Engineer: The target is L-fucose mutarotase: MVVLIGIPRILSPELLHTLAKMGHGDEIVLADANFPSAGCCRHGPIEIRADGLAIPALLEAILQLLPLDAYDPSPVMLMDREPVDKERKLQTPIWEEYDKIVQASHGGATPVKTALIPRFDFYERAKKAFAIVHTGEAALYGNIILKKGVLP

The starting minibinder has 66 residues: SDWPDMTLDEQAQGIEKLAQELSDRFDRLEARSAANGGLHAANIARYRRNRQGAFDYLREENRRQQ

The predicted pose of the binder on its target:
């Protein structure tokens, strides 16, 4: 049975179908528990609920099916900390966890670049995404956007 | 998404349509790779296997719910 090894069961049928419909340059948001997913999705994105799931496991699974956009200088985007949190040196260890997952999955000679996007610019980009997956991720600043590359 | 609003038969047909469309794209990519000395061949094969696994899972779940 081919599926025994390749596709984690954490990916729901709706999410698998959505990933198959995404085209080159389409973006998907993995949203932490505090993200205003329903509000953003009123602008067009498909809303997929994954309450109770953490982002690192979903990210690892999704990247098995979602090639990153090699033409984008940073096909991975994170919501940057607000100025006050930067001044207080708020730690975001989840970002390091995401980077390990992204680099391990990519396999290319050049490391994948990640952009930090100010909060309101992140919201504007999320409103144009193909889908937003709302998760139960409790980490602060846990939101991540992925841009699909050319492979199906 | 339309997925939750589709009947099980509509979902099955959608799965097969997407699977065929992606298979055709992978066939073209593999042919292009072969014509260029195997450029990107390993990466193309990896995503093709993973995509096939995803469609096998969708088929299995649809069958289970029938």
């Amino acid at each position: 049975m081919v599926v025994l090894i390749g596709i984690p069961r954490i990916l729901s049928p709706e999410l698998l179908h959505t990933l198959a419909k995404m085209g080159h340059g389409d973006e998907i948001v993995l949203a932490d528990a505090n993200f205003p997913s329903a509000g953003c999705c009123r602008h067009g994105p498909i809303e997929i609920r994954a309450d109770g799931l953490a982002i690192p496991a979903l990210l690892e699974a999704i990247l098995q099916l979602l090639p990153l956009d090699a033409y984008d200088p940073s096909p991975v985007m994170l919501m940057d900390r607000e100025p006050v949190d930067k001044e207080r040196k708020l730690q975001t260890p989840i970002w390091e966890e995401y980077d390990k997952i992204v680099q391990a999955s990519h396999g290319g000679a050049t490391p994948v670049k990640t952009a930090l996007i100010p909060r309101f610019d992140f919201y504007e980009r999320a409103k144009k995404a193909f889908a937003i997956v709302h998760t139960g991720e409790a980490a602060l600043y846990g939101n991540i956007i992925l841009k699909k590359g050319v492979l199906p | 998404s339309d997925w939750p609003d589709m009947t099980l038969d509509e979902q099955a047909q959608g799965i097969e349509k997407l699977a065929q469309e992606l298979s055709d794209r992978f066939d073209r990519l593999e042919a292009r790779s072969a014509a260029n000395g195997g450029l990107h061949a390993a990466n193309i094969a990896r995503y093709r296997r993973n995509r096939q696994g995803a469609f096998d899972y969708l088929r299995e779940e649809n069958r289970r719910q029938q």

Where does it sit?

Analyst: Its two helices cover the target's helical stretch from Pro13 to Lys21, a patch around Leu65, and the terminal Leu151 and Pro152. Its opening loop lies by target Glu14. All structures, and all verdicts on stronger, weaker or unchanged binding, are computed rather than measured.

Engineer: What does Phe55→Trp + Leu58→Tyr do to the binder?

Analyst: The mutant scores far below the start. On the second helix, Phe55 originally rests on target Ala20, and Leu58 on target Pro13 and Leu16. The mutant cannot be placed reliably. Larger rings may crowd the target helix, but neither substitution can be blamed separately.

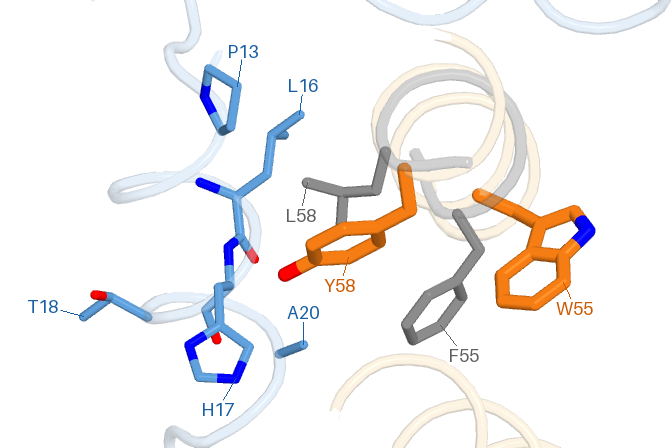
Phe55→Trp + Leu58→Tyr overlaid on the earlier pose near target Pro13, Leu16 and Ala20, with old side chains gray, new ones orange and target residues blue. In every panel, a dashed line is a polar contact in that particular model; the text counts only contacts that most of the models share.

Engineer: And Tyr47→Thr + Asp56→Val?

Analyst: It also underperforms the start badly in silico, with no dependable pose. Tyr47 spans target Gln64, Leu65, Pro67 and Leu151, whereas Asp56 has no stable partner. That makes the short threonine the likelier cause, though it is not isolated.

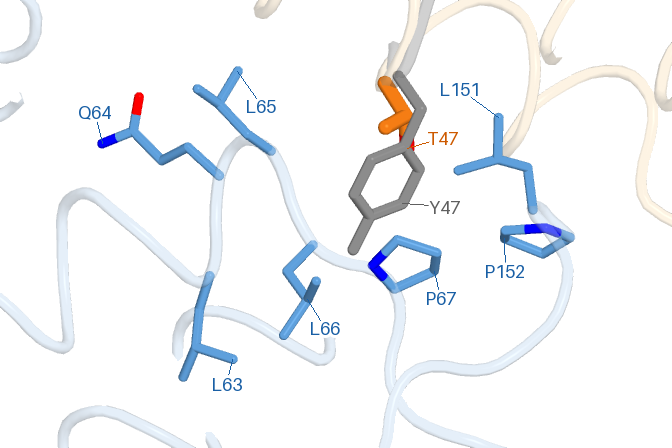
Tyr47→Thr beside target Gln64, Leu65, Pro67 and Leu151.

Engineer: What about Trp3→His + Arg51→Met?

Analyst: This scores far below the start. Histidine loses Trp3's hold on target Pro13, Glu14 and His17, and binder Ser1 and Pro4 let go too. Met51 packs against target Ala20 and Leu65 but lacks arginine's hydrogen bond to the Leu65 backbone. Either loss could matter.

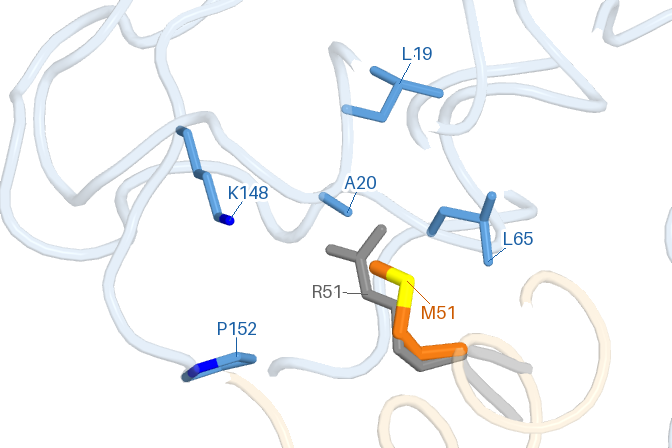
Arg51→Met near target Leu19, Ala20, Leu65 and Lys148.

Engineer: How does Arg51→Trp fare?

Analyst: It outperforms the start in silico and becomes the best design so far. Arginine sits near target Lys148, another positive charge. Tryptophan removes that pairing, keeps the backbone hydrogen bond, and covers target Leu19, Ala20 and Leu65. This apparently outweighs losing Phe55's packing on target Ala20 and Glu60's salt bridge to target Arg9.

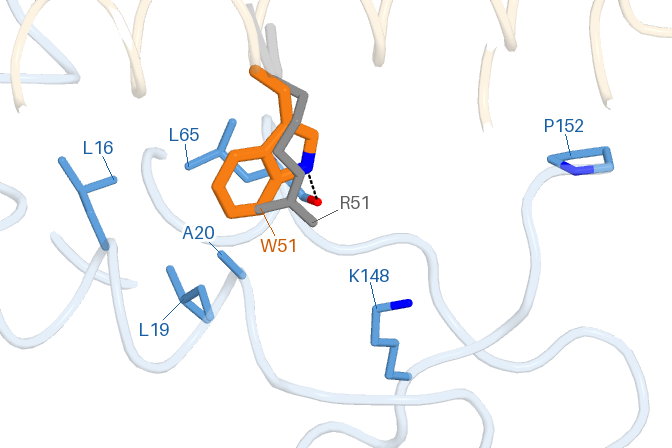
Arg51→Trp among target Leu19, Ala20, Leu65 and Lys148.

Engineer: With Trp51 kept, what does Trp3→Tyr do?

Analyst: It scores below the best design so far. Tyrosine finds no lasting contact where tryptophan covers target Pro13, Glu14 and His17, suggesting that the loop needs the broader ring.

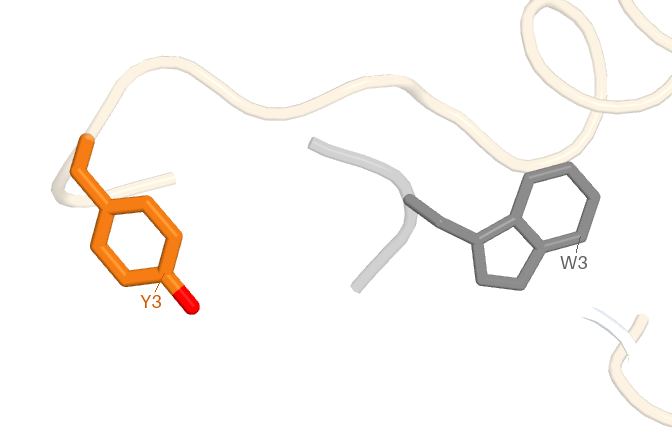
Trp3→Tyr, with the old binder overlaid on the new pose.

Engineer: And Arg46→Ala?

Analyst: The mutant underperforms by a wide margin in silico. Arg46 only grazes target Ser105, alanine has no steady partner, and the pose shifts. So small a contact does not explain the drop.

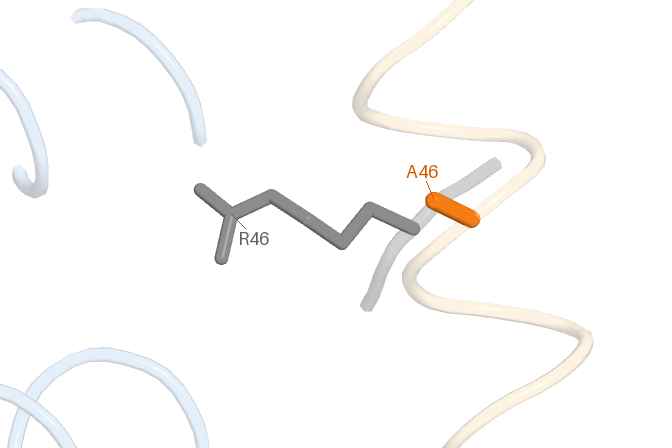
Arg46→Ala, with the earlier binder superimposed on the new pose.

Engineer: What happens with Phe55→Tyr?

Analyst: It scores far below the best design so far. Either ring just brushes target Ala20. Binder Trp3 gains a hydrogen bond to target His17, but binder Leu18 and Tyr57 lose their packing on target Lys21 and Leu16, respectively. The added hydroxyl may disturb how the helices sit.

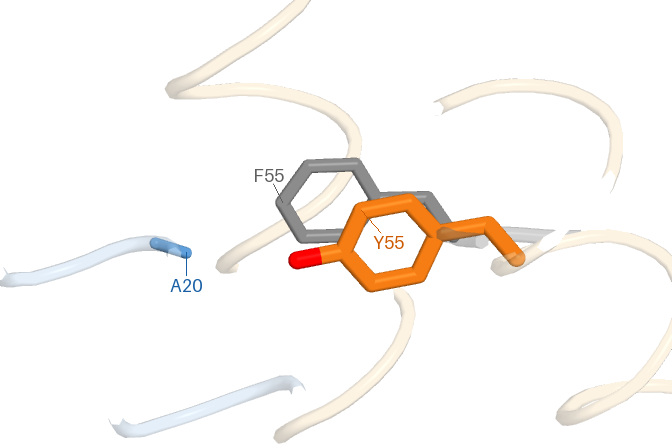
Phe55→Tyr next to target Ala20.

Engineer: How about Asn43→Glu + Leu58→Met?

Analyst: This scores above the best design so far, and both substitutions carry forward. Position 43 touches target Pro152 either way. Met58 keeps leucine's contacts with target Pro13 and Leu16 and adds His17, perhaps because its flexible chain follows the helix surface. Binder Arg32 gains a hydrogen bond to the target's Pro152 backbone, and binder Glu61 meets target Pro13. The credit belongs to the pair.

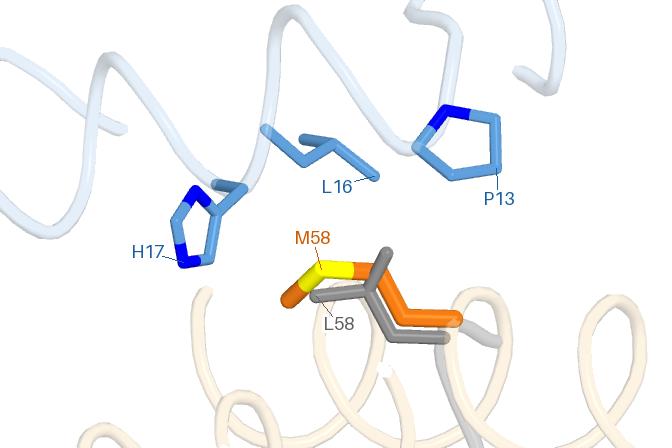
Leu58→Met against target Pro13, Leu16 and His17.

Engineer: And Tyr47→Gln + Asn50→His?

Analyst: It underperforms severely in silico, and its placement is uncertain. The substitutions replace both Tyr47's broad ring and Asn50, which touches target Ile7 and hydrogen-bonds to the target's Gln64 backbone. Their effects cannot be separated.

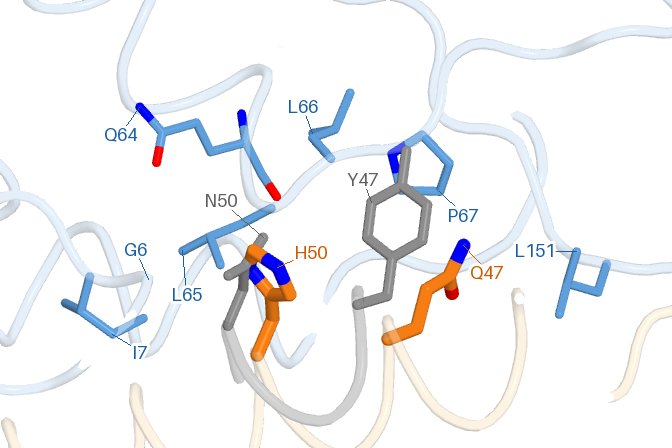
Tyr47→Gln + Asn50→His near target Ile7, Gln64, Leu65 and Pro67.

Engineer: What does Gly14→Glu + Leu22→Tyr give?

Analyst: The mutant outperforms the best design so far in silico and replaces it. On the first helix, where glycine has no steady contact, binder Glu14 packs against and hydrogen-bonds to target His17, and forms a salt bridge with target Lys21. Leu22 skims target Ala20, whereas Tyr22 rests on it and bonds to its backbone. Binder Leu18 loses target His17, but together the new contacts seem to compensate.

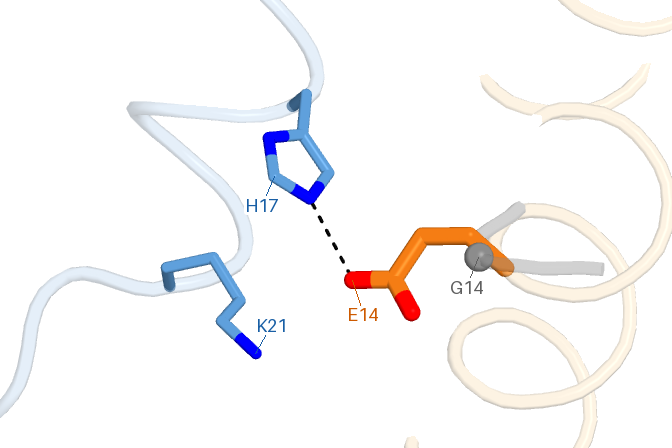
Gly14→Glu facing target His17 and Lys21.

Engineer: From there, Pro4→Ala + Leu29→Arg?

Analyst: It scores about level and is not kept. Alanine retains little of proline's contact with target Glu14. Arginine lies against target Leu151 as leucine does, plausibly using its hydrocarbon stem.

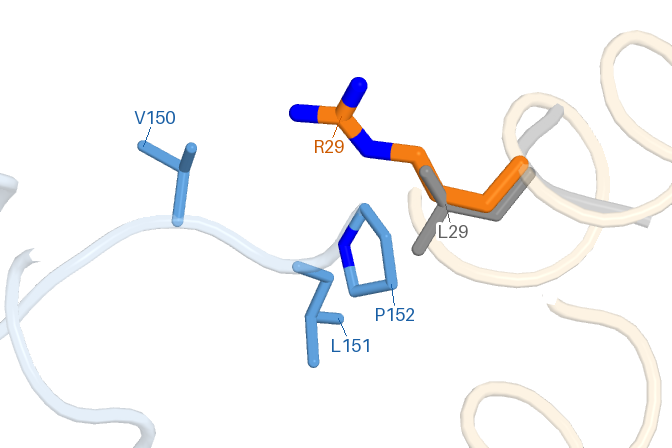
Leu29→Arg beside target Val150, Leu151 and Pro152.

Engineer: And Tyr22→Lys?

Analyst: The result is a near tie in silico, so tyrosine stays. Lysine still touches target Ala20 but loses the backbone hydrogen bond and approaches the like-charged target Lys148, while contacts around the target's tail rearrange. Tyrosine's bond therefore looks dispensable.

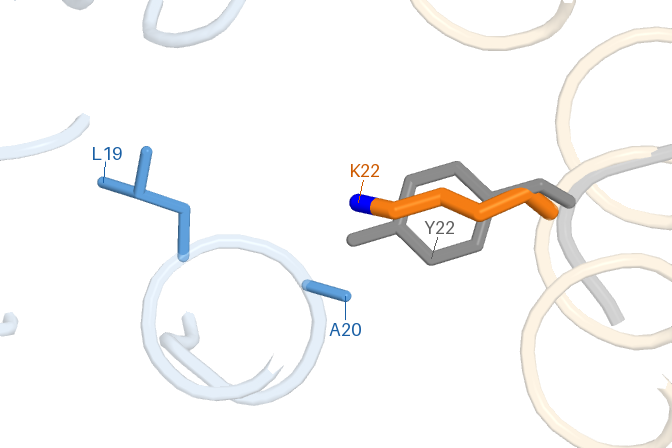
Tyr22→Lys near target Leu19 and Ala20.

Engineer: What about Pro4→Lys + Arg32→Ala?

Analyst: It scores about the same, and neither is adopted. Lys4 trades packing on target Glu14 for a salt bridge. Ala32 loses the bond to target Pro152, and binder Ser1 leaves target Ile46. These changes may cancel, or each may matter little.

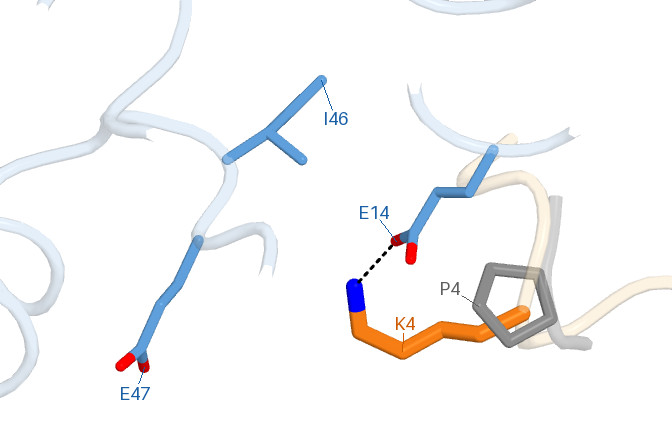
Pro4→Lys near target Glu14, Ile46 and Glu47.

Engineer: And Arg32→Ala + Glu43→Val?

Analyst: This roughly matches the best design so far, which stands. Arg32's hydrogen bond disappears again, as does Tyr47's contact with target Pro152. Valine packs on that proline as glutamate does, so charge at 43 seems unnecessary here.

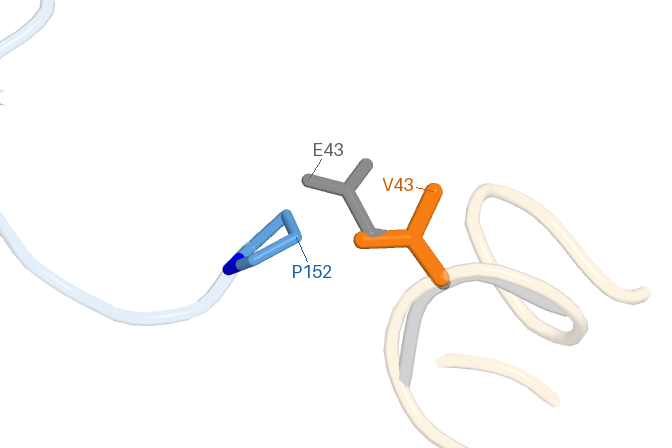
Glu43→Val against target Pro152.

Engineer: How does Arg25→Tyr + Leu29→Ala compare?

Analyst: It scores on a par and is set aside. Tyr25 removes a positive charge near target Lys148, packs on target Leu151 and hydrogen-bonds to the tail's backbone. Binder positions 26 and 29 both lose their packing on Leu151, possibly offsetting that.

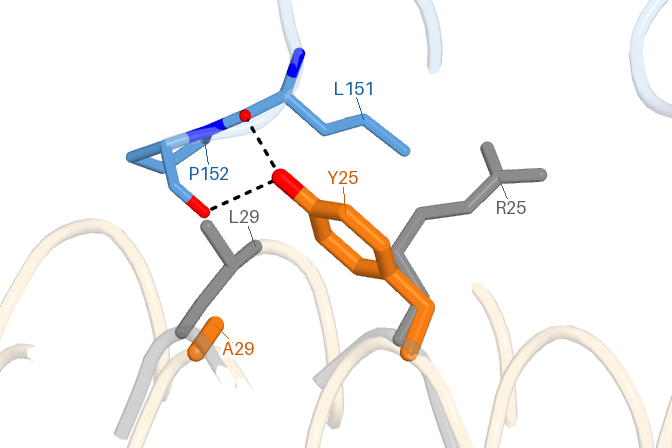
Arg25→Tyr + Leu29→Ala beside target Leu151 and Pro152.

Engineer: What does Tyr47→Ile do?

Analyst: Little changes in silico, and tyrosine is retained. Of tyrosine's contacts with target Gln64, Leu65, Pro67, Leu151 and Pro152, isoleucine keeps only Leu151. The contacts do not explain this tolerance, though a sizeable hydrophobic side chain may suffice.

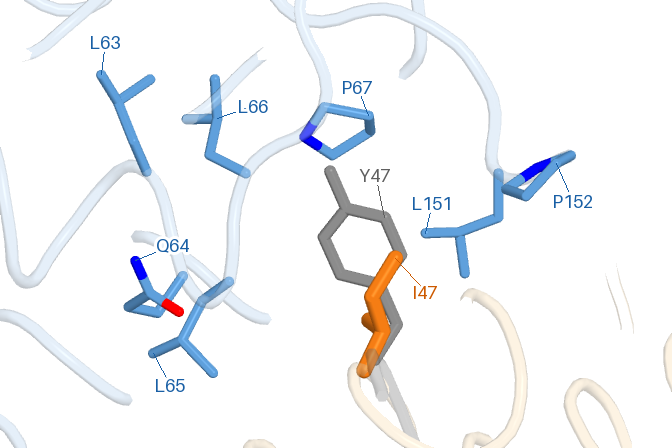
Tyr47→Ile near target Gln64, Leu65, Pro67 and Leu151.

Engineer: And Asp2→Asn + Tyr47→Met?

Analyst: The mutant scores about even and is not carried forward. Position 2 swaps a glancing contact with target His17 for one with Ile46. Met47 keeps target Leu65 and Leu151, while binder Ser1 and Asn50 lose packing on target Ile46 and Gln64. Again, hydrophobic bulk seems enough at 47 in this background.

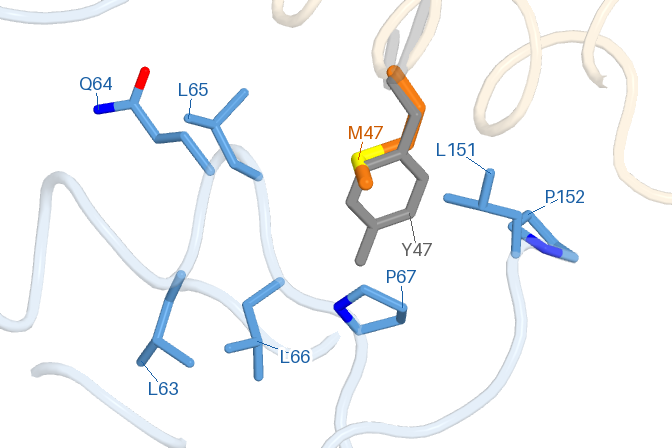
Tyr47→Met near target Leu65, Pro67 and Leu151.

Engineer: What about Glu14→Asp + Glu60→Gln?

Analyst: It performs comparably in silico, so both glutamates stay. The shorter Asp14 keeps the hydrogen bond to target His17 but loses the packing there and the bridge to target Lys21. Gln60 gives up the bridge to target Arg9. Binder Leu18 moves from target Ala20 to His17, and binder Phe55 settles on Ala20. Neither salt bridge appears essential.

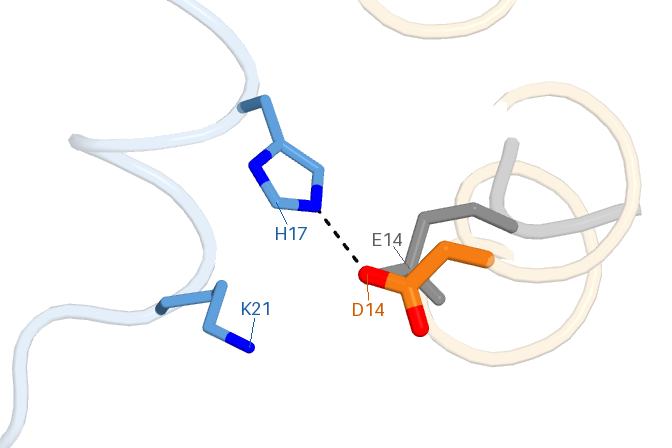
Binder Glu14→Asp facing target His17 and Lys21.

Engineer: Which design is best overall?

Analyst: The one carrying Gly14→Glu + Leu22→Tyr + Asn43→Glu + Arg51→Trp + Leu58→Met. It scores far above the start, with a confidently predicted interface: SDWPDMTLDEQAQEIEKLAQEYSDRFDRLEARSAANGGLHAAEIARYRRNWQGAFDYMREENRRQQ

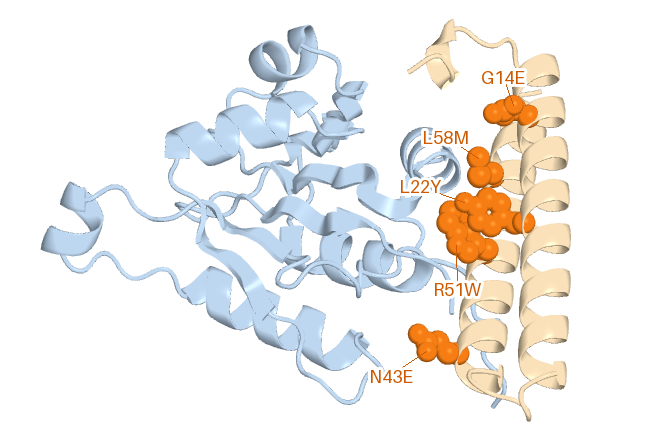
The final complex, with the target pale blue, the binder pale orange and side chains that differ from the start as orange spheres.

Engineer: So what does this target want from a binder?

Analyst: The predictions favor hydrophobic cover supported by backbone hydrogen bonds. The clearest cases are tryptophan at binder position 51, over target Leu19, Ala20 and Leu65, and tryptophan at 3, over target Pro13, Glu14 and His17. Position 47 appears to need hydrophobic bulk, whether tyrosine, isoleucine or methionine.

On evidence from paired substitutions, they also favor flexible methionine at 58, an acidic hydrogen-bond partner for target His17 at 14, a side chain reaching target Ala20 at 22, and keeping Asn50. Binder positions 4, 25, 29, 32 and 43 tolerate variety, and new polar contacts there bring no clear predicted gain in the later mutants.

The predictions argue against shrinking Trp3, trimming Arg46 to alanine or enlarging Phe55, even though the latter two hardly meet the target. Less certainly, they disfavor threonine or glutamine at 47 and a bulky ring at 58.